# Editing a Nanobody Against a GIY-YIG Nuclease Family Protein

The target is a bacterial GIY-YIG nuclease family protein, possibly one domain of a longer chain. The binder is a nanobody.

Target sequence: MVWCLYVVRTIDRHLYAGVSTDVERRFAEHLRQGPKAARYLRAHQPAALVFSQEIGSRSLALKVEYRFKQLTRPQKERIVRAGQLCFDEESGRIEVPMC
Starting nanobody: DVQLVESGGGLVQAGGSLRVSCAASGRTHSALLTGWFRQAPGKEREFVAAISRSGYITYYADSVKGRFTISRDSAKNTVYLQMNSLKPEDTAVYYCAASRALYVERPPNEEYYDYWGQGTQVTVSS

In silico complex, binder last:
Amino acid sequence: MVWCLYVVRTIDRHLYAGVSTDVERRFAEHLRQGPKAARYLRAHQPAALVFSQEIGSRSLALKVEYRFKQLTRPQKERIVRAGQLCFDEESGRIEVPMC
Amino acid sequence: DVQLVESGGGLVQAGGSLRVSCAASGRTHSALLTGWFRQAPGKEREFVAAISRSGYITYYADSVKGRFTISRDSAKNTVYLQMNSLKPEDTAVYYCAASRALYVERPPNEEYYDYWGQGTQVTVSS
Repeated sequence: MVWCLYVVRTIDRHLYAGVSTDVERRFAEHLRQGPKAARYLRAHQPAALVFSQEIGSRSLALKVEYRFKQLTRPQKERIVRAGQLCFDEESGRIEVPMC
Repeated sequence: DVQLVESGGGLVQAGGSLRVSCAASGRTHSALLTGWFRQAPGKEREFVAAISRSGYITYYADSVKGRFTISRDSAKNTVYLQMNSLKPEDTAVYYCAASRALYVERPPNEEYYDYWGQGTQVTVSS
């Protein structure tokens, strides 16, 4: 199974990152605002899915998610606008300037 | 950076069927929502239907529910609108549009769509 990184923009314009093997179903769970929705997204209601990219294994996707969450807001916005990110397949480090 | 080309429009008798297609090229994986709008002469452009990139989520305007089906072929980067039980009121230029974001609130709002095709004419005779 291929794990994806996805990013949700909230109504109050925050960005939430997660990983899933089925991004659109996971996003629908967040929208329903039930017990399957992420705690953060129950407090900051989702407005849109703004990014979705296949990464690979669960382990690699979690590394990429960790690195994404450490980026500055302008770097995250640049990736969202570009619609893709480049990452090192061993470490999960994201190549912001060269991507 | 996504290009959209519609095809399949034409003349059809009321009660008939027609399928229009929207072929996407360029950075197609960045389009998370693709949809159809239509504009009849003298009227505002209105939402028809939309589909998410994986096809899991679909939307329809009330006026077309039960008659139109939106679908996609991801291998061909193509979205289809199957129009059955056509009425003269369905006569319009049909535009394909795509968004870099999957908005589940207000997919009818055309301001959320970043890329637009040139349109294809559908004419339904009485």

Residues are numbered sequentially along each chain shown. The target site combines helix residues around Glu24, Phe27 and Leu31, a strand running from Ala47 to Gln53, and loop residues Pro46, Gly83 and Gln84. It therefore offers both charged and nonpolar surface.

Structures and outcomes alike are computed here, not measured in a laboratory. Each trial starts from the working design, the best so far, and only favored edits are carried forward.

## 1. Trial 1: G55L and R100E

Problem: G55L, in CDR2, and R100E, in CDR3, are made together. How does the pair fare?

Solution: The pair is strongly disfavored by the calculation, and the working design stays unchanged. Binder Gly55 lightly touches target Glu24, while binder Arg100 lies lightly against target Leu49, Val50 and Arg81. The variant has no reliable modelled placement, so its new contacts cannot be read. Charge alone would suit a glutamate near Arg81, so the old contacts do not explain the result.

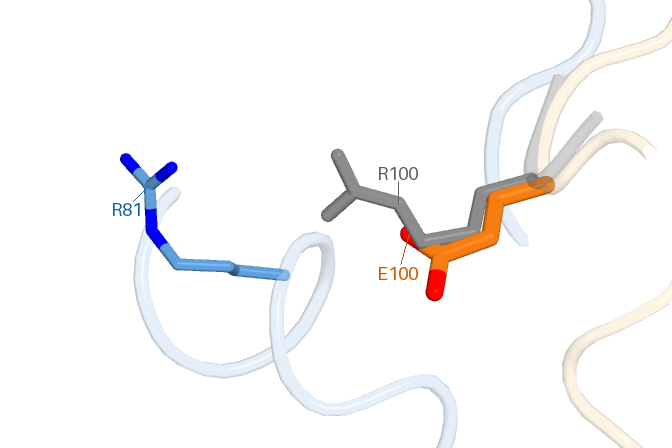
R100E near target Arg81, with the old side chain gray, the new one orange and the target blue. Here and below, any dashes link polar atoms that lie close in one sampled model; only those that persist from model to model count as bonds in the text.

## 2. Trial 2: Y56W

Problem: Y56W exchanges one large aromatic side chain in CDR2 for another. Does the swap help?

Solution: It is disfavored by the calculation and is not kept. Binder Tyr56 rests against target Glu24 and Arg25, and its backbone hydrogen-bonds to Glu24. Trp56 keeps only a light contact with Glu24. Tryptophan's bulky, largely nonpolar side chain may suit this charged patch poorly.

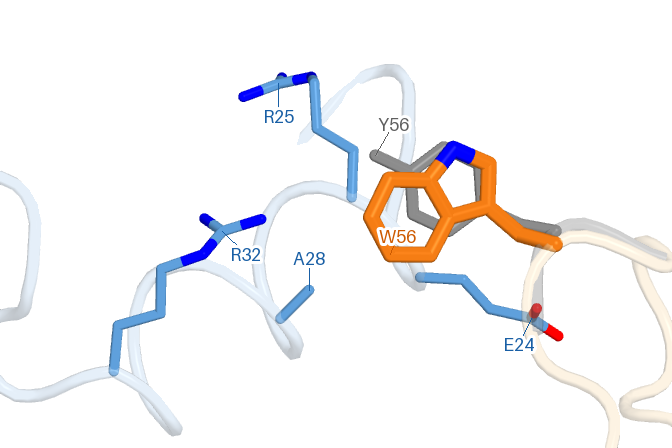
Y56W beside target Glu24, Arg25, Ala28 and Arg32.

## 3. Trial 3: S52H and G55K

Problem: S52H and G55K both replace small CDR2 residues with larger ones. Can the loop take them?

Solution: Strongly disfavored by the calculation, the two edits are dropped. Binder Ser52 hydrogen-bonds to target Glu24, and Gly55 touches it lightly. Neither His52 nor Lys55 can be placed with confidence. Their added size is a plausible cause, though the trial cannot separate them.

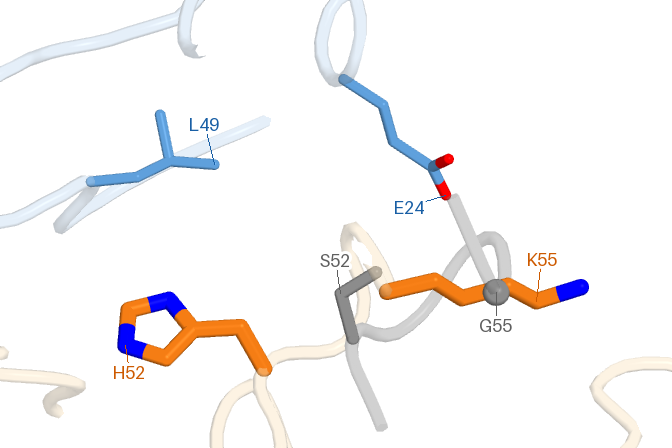
S52H and G55K, with target Glu24 and Leu49 drawn.

## 4. Trial 4: S52R, R53P and I57W

Problem: Three CDR2 edits arrive together: S52R, R53P and I57W. What becomes of the loop?

Solution: The set is strongly disfavored by the calculation, so the working design stands. Binder Ser52 hydrogen-bonds to target Glu24, and Ile57 grazes it. Binder Arg53 bonds to Glu24 through its backbone and to target Ser52 through its side chain. The model offers no dependable position for the replacements. Proline cannot supply arginine's side-chain hydrogen bonds, which may contribute.

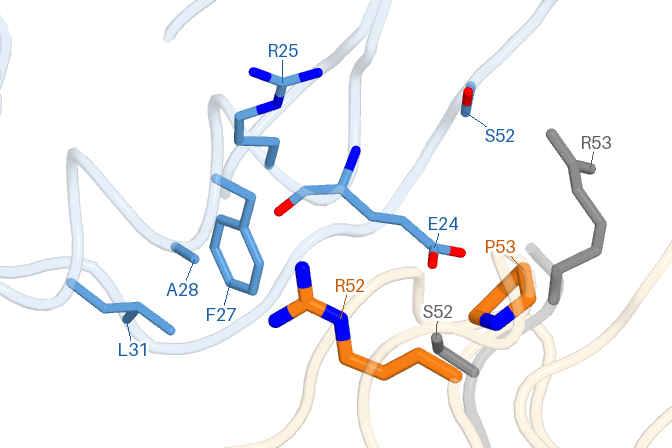
S52R and R53P laid onto the earlier design's pose, near target Glu24, Arg25, Phe27, Ala28, Leu31 and Ser52.

## 5. Trial 5: Y56D, L102M and V104F

Problem: Y56D changes CDR2, while L102M and V104F change CDR3. Is the combination an improvement?

Solution: No: it is strongly disfavored by the calculation and set aside. Binder Tyr56 contacts target Glu24 and Arg25. Leu102 sits against target Phe27 and Leu49, sharing a backbone-to-backbone hydrogen bond with Leu49, and Val104 meets Phe27 and Leu31. None of the new residues is placed reliably. Asp56 would put a negative charge near Glu24, a possible source of repulsion.

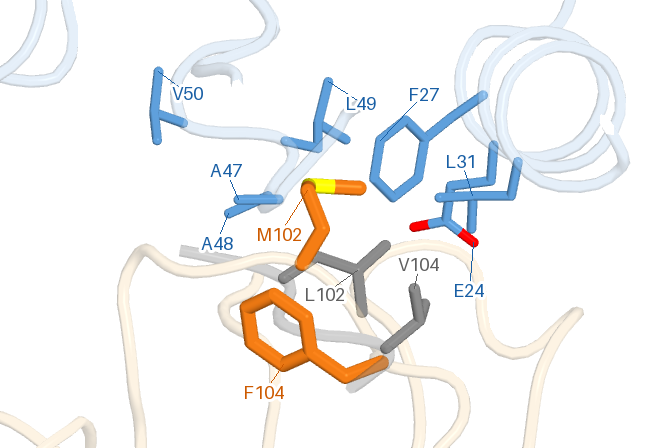
L102M and V104F laid onto the earlier design's pose, near target Phe27, Leu31, Ala47, Ala48, Leu49 and Val50.

## 6. Trial 6: Y56R and I57Y

Problem: Y56R and I57Y alter neighboring CDR2 residues. What do a positive charge and an aromatic ring do here?

Solution: The pair is favored by the calculation, and both edits join the working design. Arg56 keeps Tyr56's contacts with target Glu24 and Arg25, including the backbone hydrogen bond to Glu24. Tyr57 now rests on Glu24, which Ile57 only grazed. Arginine's charge complements Glu24, a likely benefit, although binder Arg100 also comes near the like-charged target Arg81. The two edits' shares are unknown.

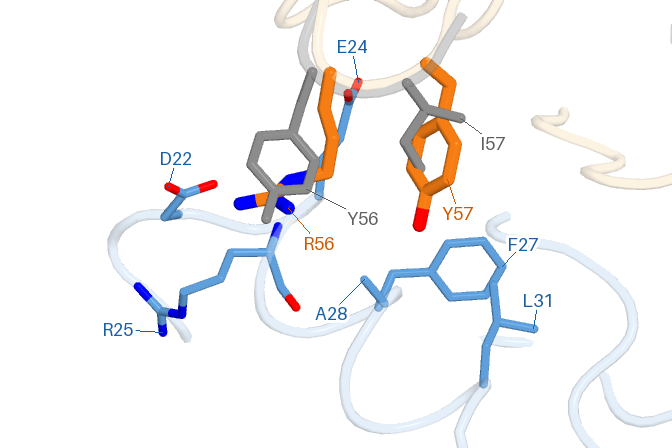
Y56R and I57Y beside target Asp22, Glu24, Arg25, Phe27, Ala28 and Leu31.

## 7. Trial 7: S52T, S54G and A101E

Problem: S52T and S54G make small changes in CDR2, and A101E adds a charge in CDR3. Do they work together?

Solution: The trio is disfavored by the calculation and goes no further. Thr52 keeps the hydrogen bond to target Glu24 and adds contact with it. Gly54 retains Ser54's backbone bond to Glu24 but loses the side-chain bond and contact. Glu101, like Ala101, lies against target Val50, where its charge may be poorly matched to a nonpolar neighbor.

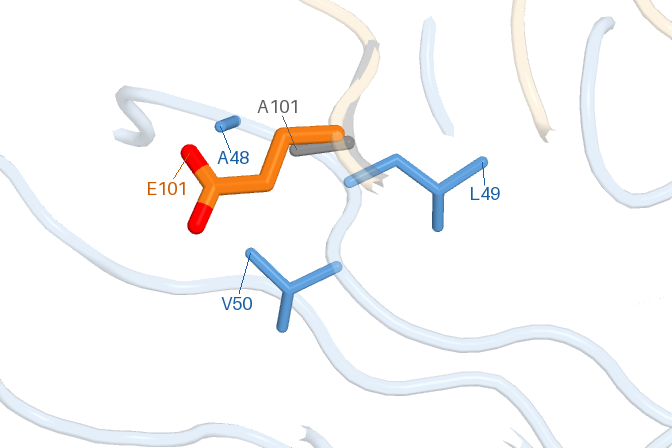
A101E beside target Ala48, Leu49 and Val50.

## 8. Trial 8: H29F and V104L

Problem: H29F changes CDR1, and V104L lengthens a nonpolar CDR3 side chain. Does extra nonpolar surface pay off?

Solution: This pair is disfavored by the calculation, leaving the working design as it was. Binder His29 bonds through its side chain to target Gly83's backbone and contacts Gln84; Phe29 holds no steady contact. Leu104 keeps target Phe27 and Leu31 and adds Ala28. Elsewhere, Arg27 loses its bond to Ala82, Leu32 its contact with Phe51, and Arg56 its backbone bond to Glu24. These combined losses probably outweigh the gain.

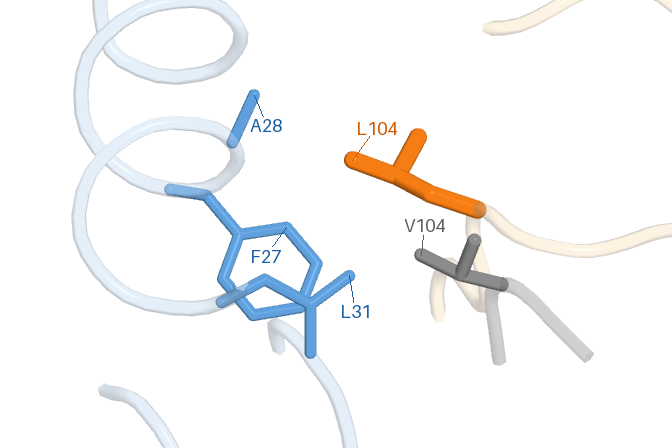
V104L beside target Phe27, Ala28 and Leu31.

## 9. Trial 9: R27E, A101G and L102T

Problem: R27E reverses a charge in CDR1, while A101G and L102T trim CDR3. Can the interface absorb all three?

Solution: They are strongly disfavored by the calculation and discarded. Binder Arg27's side chain bonds to target Ala82's backbone, Ala101 touches Val50, and Leu102 contacts Phe27 and Leu49. The edited residues have no trustworthy modelled positions. Threonine is smaller and more polar than leucine, so it may fit that nonpolar contact less well.

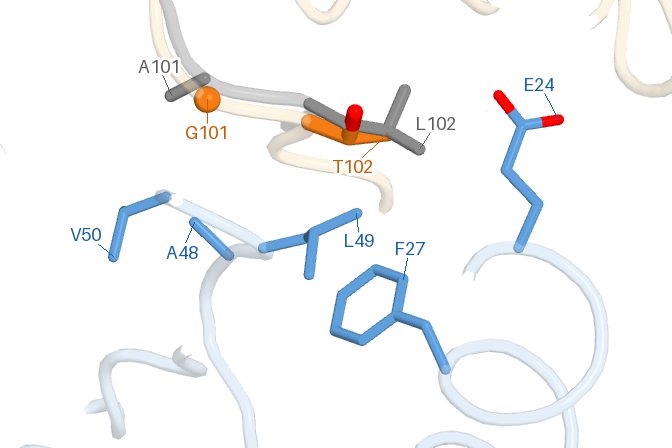
A101G and L102T near target Glu24, Phe27, Ala48, Leu49 and Val50.

## 10. Trial 10: L32M, L102V and V104W

Problem: L32M in CDR1 joins L102V and V104W in CDR3. Will different nonpolar side chains serve as well?

Solution: The combination is strongly disfavored by the calculation and is not adopted. Met32 loses Leu32's contacts with target Leu49, Val50 and Phe51. Val102 makes only light contact with the strand and lacks Leu102's backbone bond to Leu49. Trp104 keeps Phe27, loses Leu31 and gains a backbone bond with Leu49. Reduced nonpolar contact at 32 and 102 is a reasonable suspect.

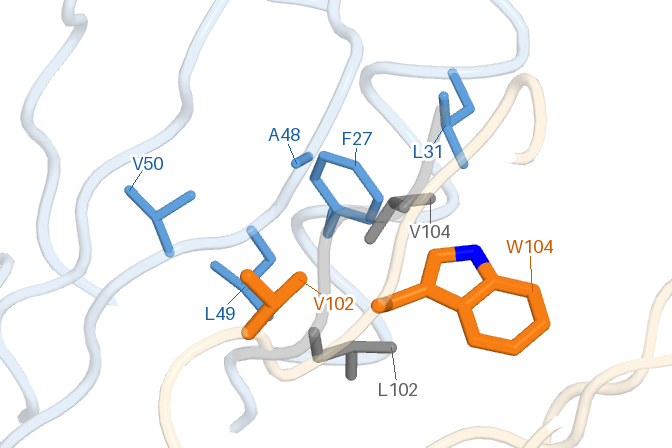
L102V and V104W, with the old binder laid onto the new pose, near target Phe27, Leu31, Ala48, Leu49 and Val50.

## 11. Trial 11: H29F, S54G and E105G

Problem: H29F, S54G and E105G touch all three CDRs. Where does this mixture lead?

Solution: It is favored by the calculation, and all three edits are carried forward. Phe29 contacts target Gly83 and Gln84, replacing His29's contact and hydrogen bond. Gly54 keeps only the backbone bond to Glu24, but neighboring Gly55 gains one too. Position 105 has no steady target contact before or after. The contacts do not show which edit matters most.

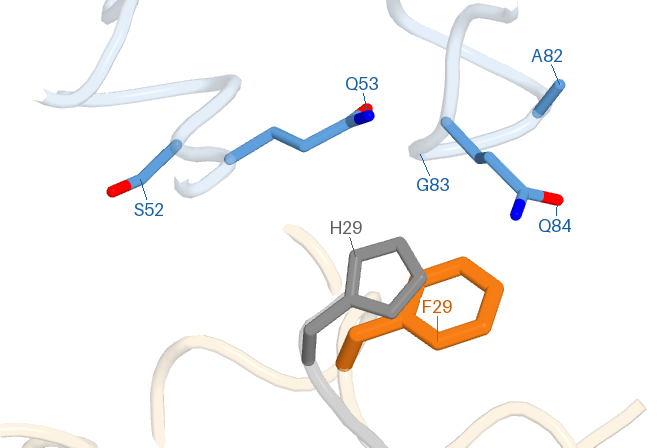
H29F beside target Ser52, Gln53, Ala82, Gly83 and Gln84.

## 12. Trial 12: L32V, R53K and G54Y

Problem: L32V shortens a CDR1 side chain, while R53K and G54Y alter CDR2. Is this a good exchange?

Solution: The set is disfavored by the calculation and left out. Val32 keeps target Leu49 but loses Val50 and Phe51. Lys53 loses a side-chain bond to target Ser52. Tyr54 gains contacts with Val23, Glu24 and Ser52, yet Phe29 leaves Gln84 and Tyr57 leaves Glu24. Valine's shorter reach may be part of the cost.

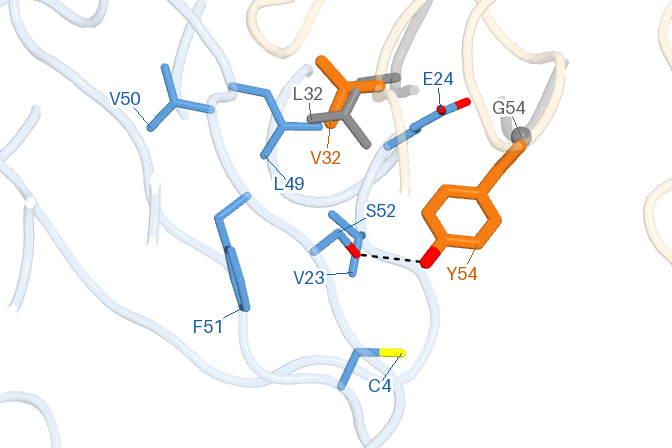
L32V and G54Y near target Cys4, Val23, Glu24, Leu49, Val50, Phe51 and Ser52.

## 13. Trial 13: Y112E

Problem: Y112E puts a negative charge in CDR3, away from the target. Can such an edit matter?

Solution: The edit is favored by the calculation and enters the working design. Neither Tyr112 nor Glu112 has steady target contact. Elsewhere, Arg27 gains contact with target Gln84, Ser30 with Gly83 and Val104 with Pro46, while Ala101 loses Val50 and Tyr57 its bond to Ala28. These shifts do not clearly explain the outcome.

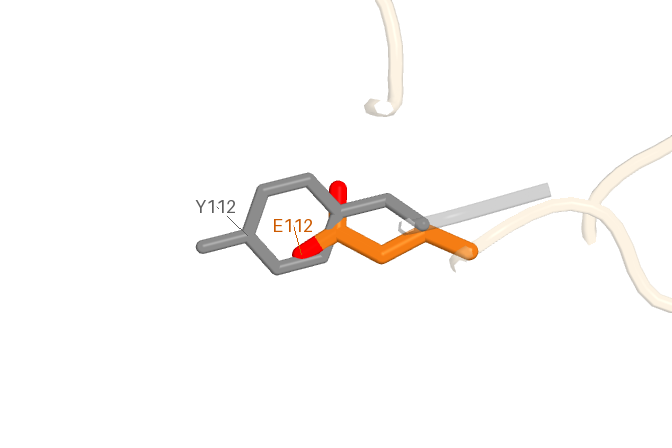
Y112E, with no target residue close enough to be drawn.

## 14. Trial 14: F29V and Y57H

Problem: F29V in CDR1 and Y57H in CDR2 each replace a large aromatic ring. Are the rings dispensable?

Solution: The pair is strongly disfavored by the calculation and rejected. Binder Phe29 rests against target Gln53 and Gln84, and Tyr57 against Glu24 and Phe27. Val29 and His57 have no dependable placement. Both are smaller, so lost contact surface is a fair inference, though the edits are not separated.

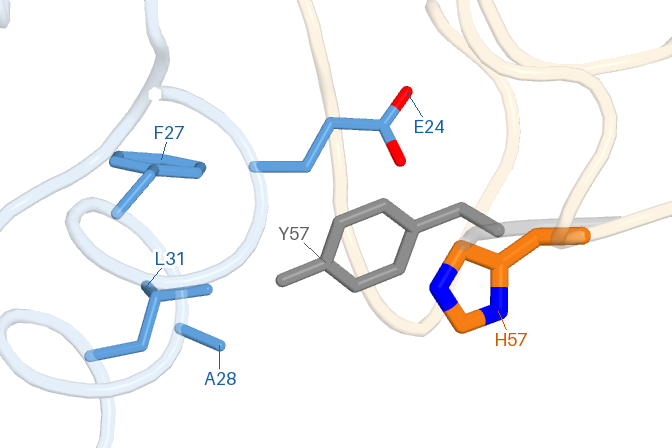
Y57H beside target Glu24, Phe27, Ala28 and Leu31.

## 15. Trial 15: L102P

Problem: L102P changes one CDR3 residue, alone. What does proline do here?

Solution: By itself, the edit is strongly disfavored by the calculation, so Leu102 stays. That leucine contacts target Phe27 and Leu49 and shares a backbone hydrogen bond with Leu49. Pro102 cannot be placed confidently. Proline's backbone has less hydrogen-bonding capacity, a plausible reason.

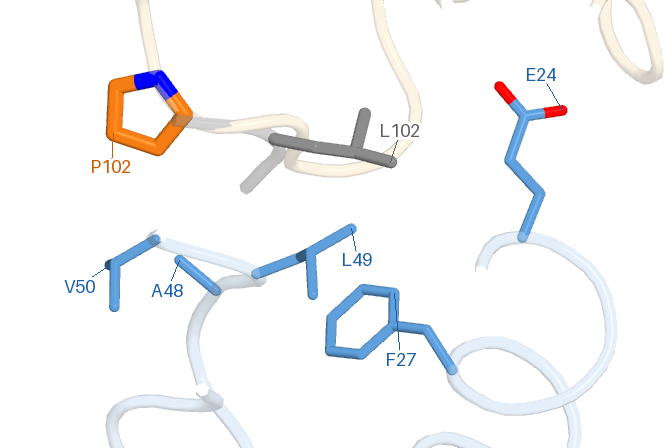
L102P near target Glu24, Phe27, Ala48, Leu49 and Val50.

## 16. Trial 16: L32V

Problem: L32V now stands alone in CDR1. Is valine an adequate substitute?

Solution: It is disfavored by the calculation, and Leu32 remains. Leucine lies against target Leu49, Val50 and Phe51; valine only grazes Glu24, Leu49 and Ser52. Val104 also loses Pro46. The shorter side chain probably fills the nonpolar strand surface less well.

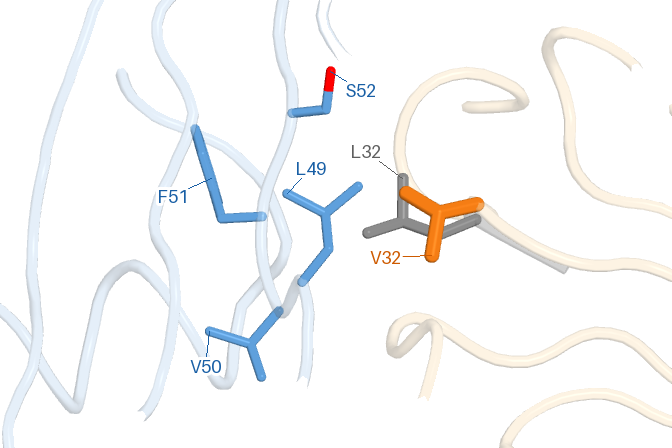
L32V beside target Leu49, Val50, Phe51 and Ser52.

## 17. Trial 17: G54Y and A101W

Problem: G54Y in CDR2 and A101W in CDR3 both add large aromatic side chains. Does more contact mean a better design?

Solution: The pair is disfavored by the calculation and not retained. Tyr54 reaches target Val23 and Glu24 and hydrogen-bonds to Ser52, while Trp101 contacts Val50 and Val80. Yet Phe29 loses Gln84, Arg53 its bond to Ser52, and Tyr103 its contact with Ala48. Added bulk may disturb these neighbors.

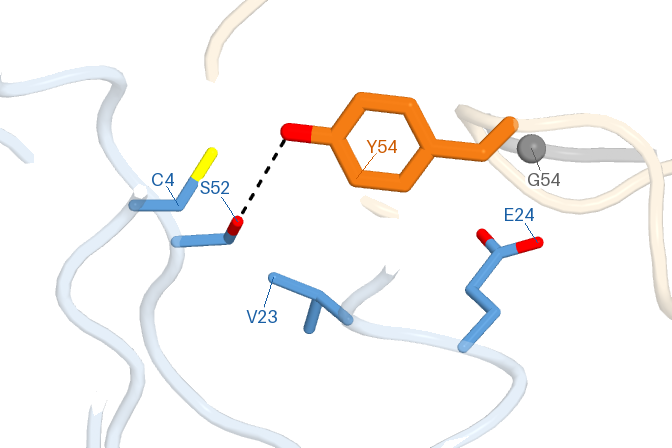
G54Y beside target Cys4, Val23, Glu24 and Ser52.

## The resulting design

The best design is the one reached in trial 13. It carries H29F, S54G, Y56R, I57Y, E105G and Y112E, and is strongly favored by the calculation over the start.

Final nanobody: DVQLVESGGGLVQAGGSLRVSCAASGRTFSALLTGWFRQAPGKEREFVAAISRGGRYTYYADSVKGRFTISRDSAKNTVYLQMNSLKPEDTAVYYCAASRALYVGRPPNEEEYDYWGQGTQVTVSS

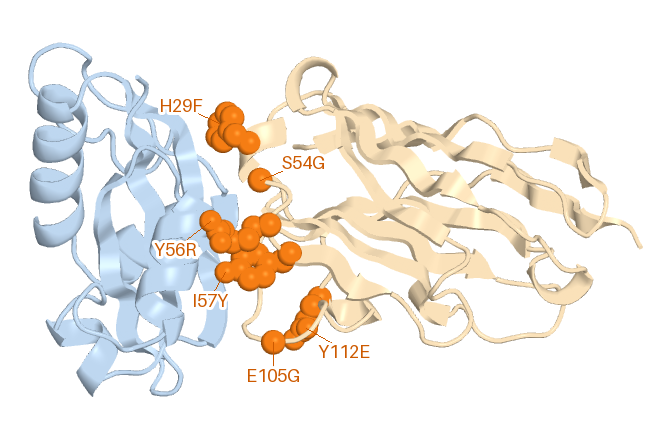
The whole final complex, with the target pale blue, the binder pale orange and the side chains changed from the start as orange spheres.

## What this target wants from a binder

The predictions favor leucine at binder positions 32 and 102, facing the nonpolar strand around target Leu49. L32V and L102P each fail alone, making these the clearest lessons. Valine at 104 also serves the nonpolar surface; its replacements all fail, but only in combinations.

Around target Glu24, the predictions favor a compact CDR2 with Ser52, Gly54 and Gly55 close by. Larger residues at these positions appear only in disfavored sets, so the caution is provisional. Arg53 supplies hydrogen bonds to Glu24 and target Ser52. Arg56 and Tyr57 are favored as a pair; tryptophan at 56 fails alone, and aspartate there fails in company.

Phe29 suits the edge near Gln53 and Gln84 in the final design, though its first appearance, alongside V104L, is disfavored. Glu112 helps without touching the target, for reasons the contacts leave open. Above all, the predictions advise against trading established contacts for bulk: new contacts at 54 and 101 do not rescue designs that lose others.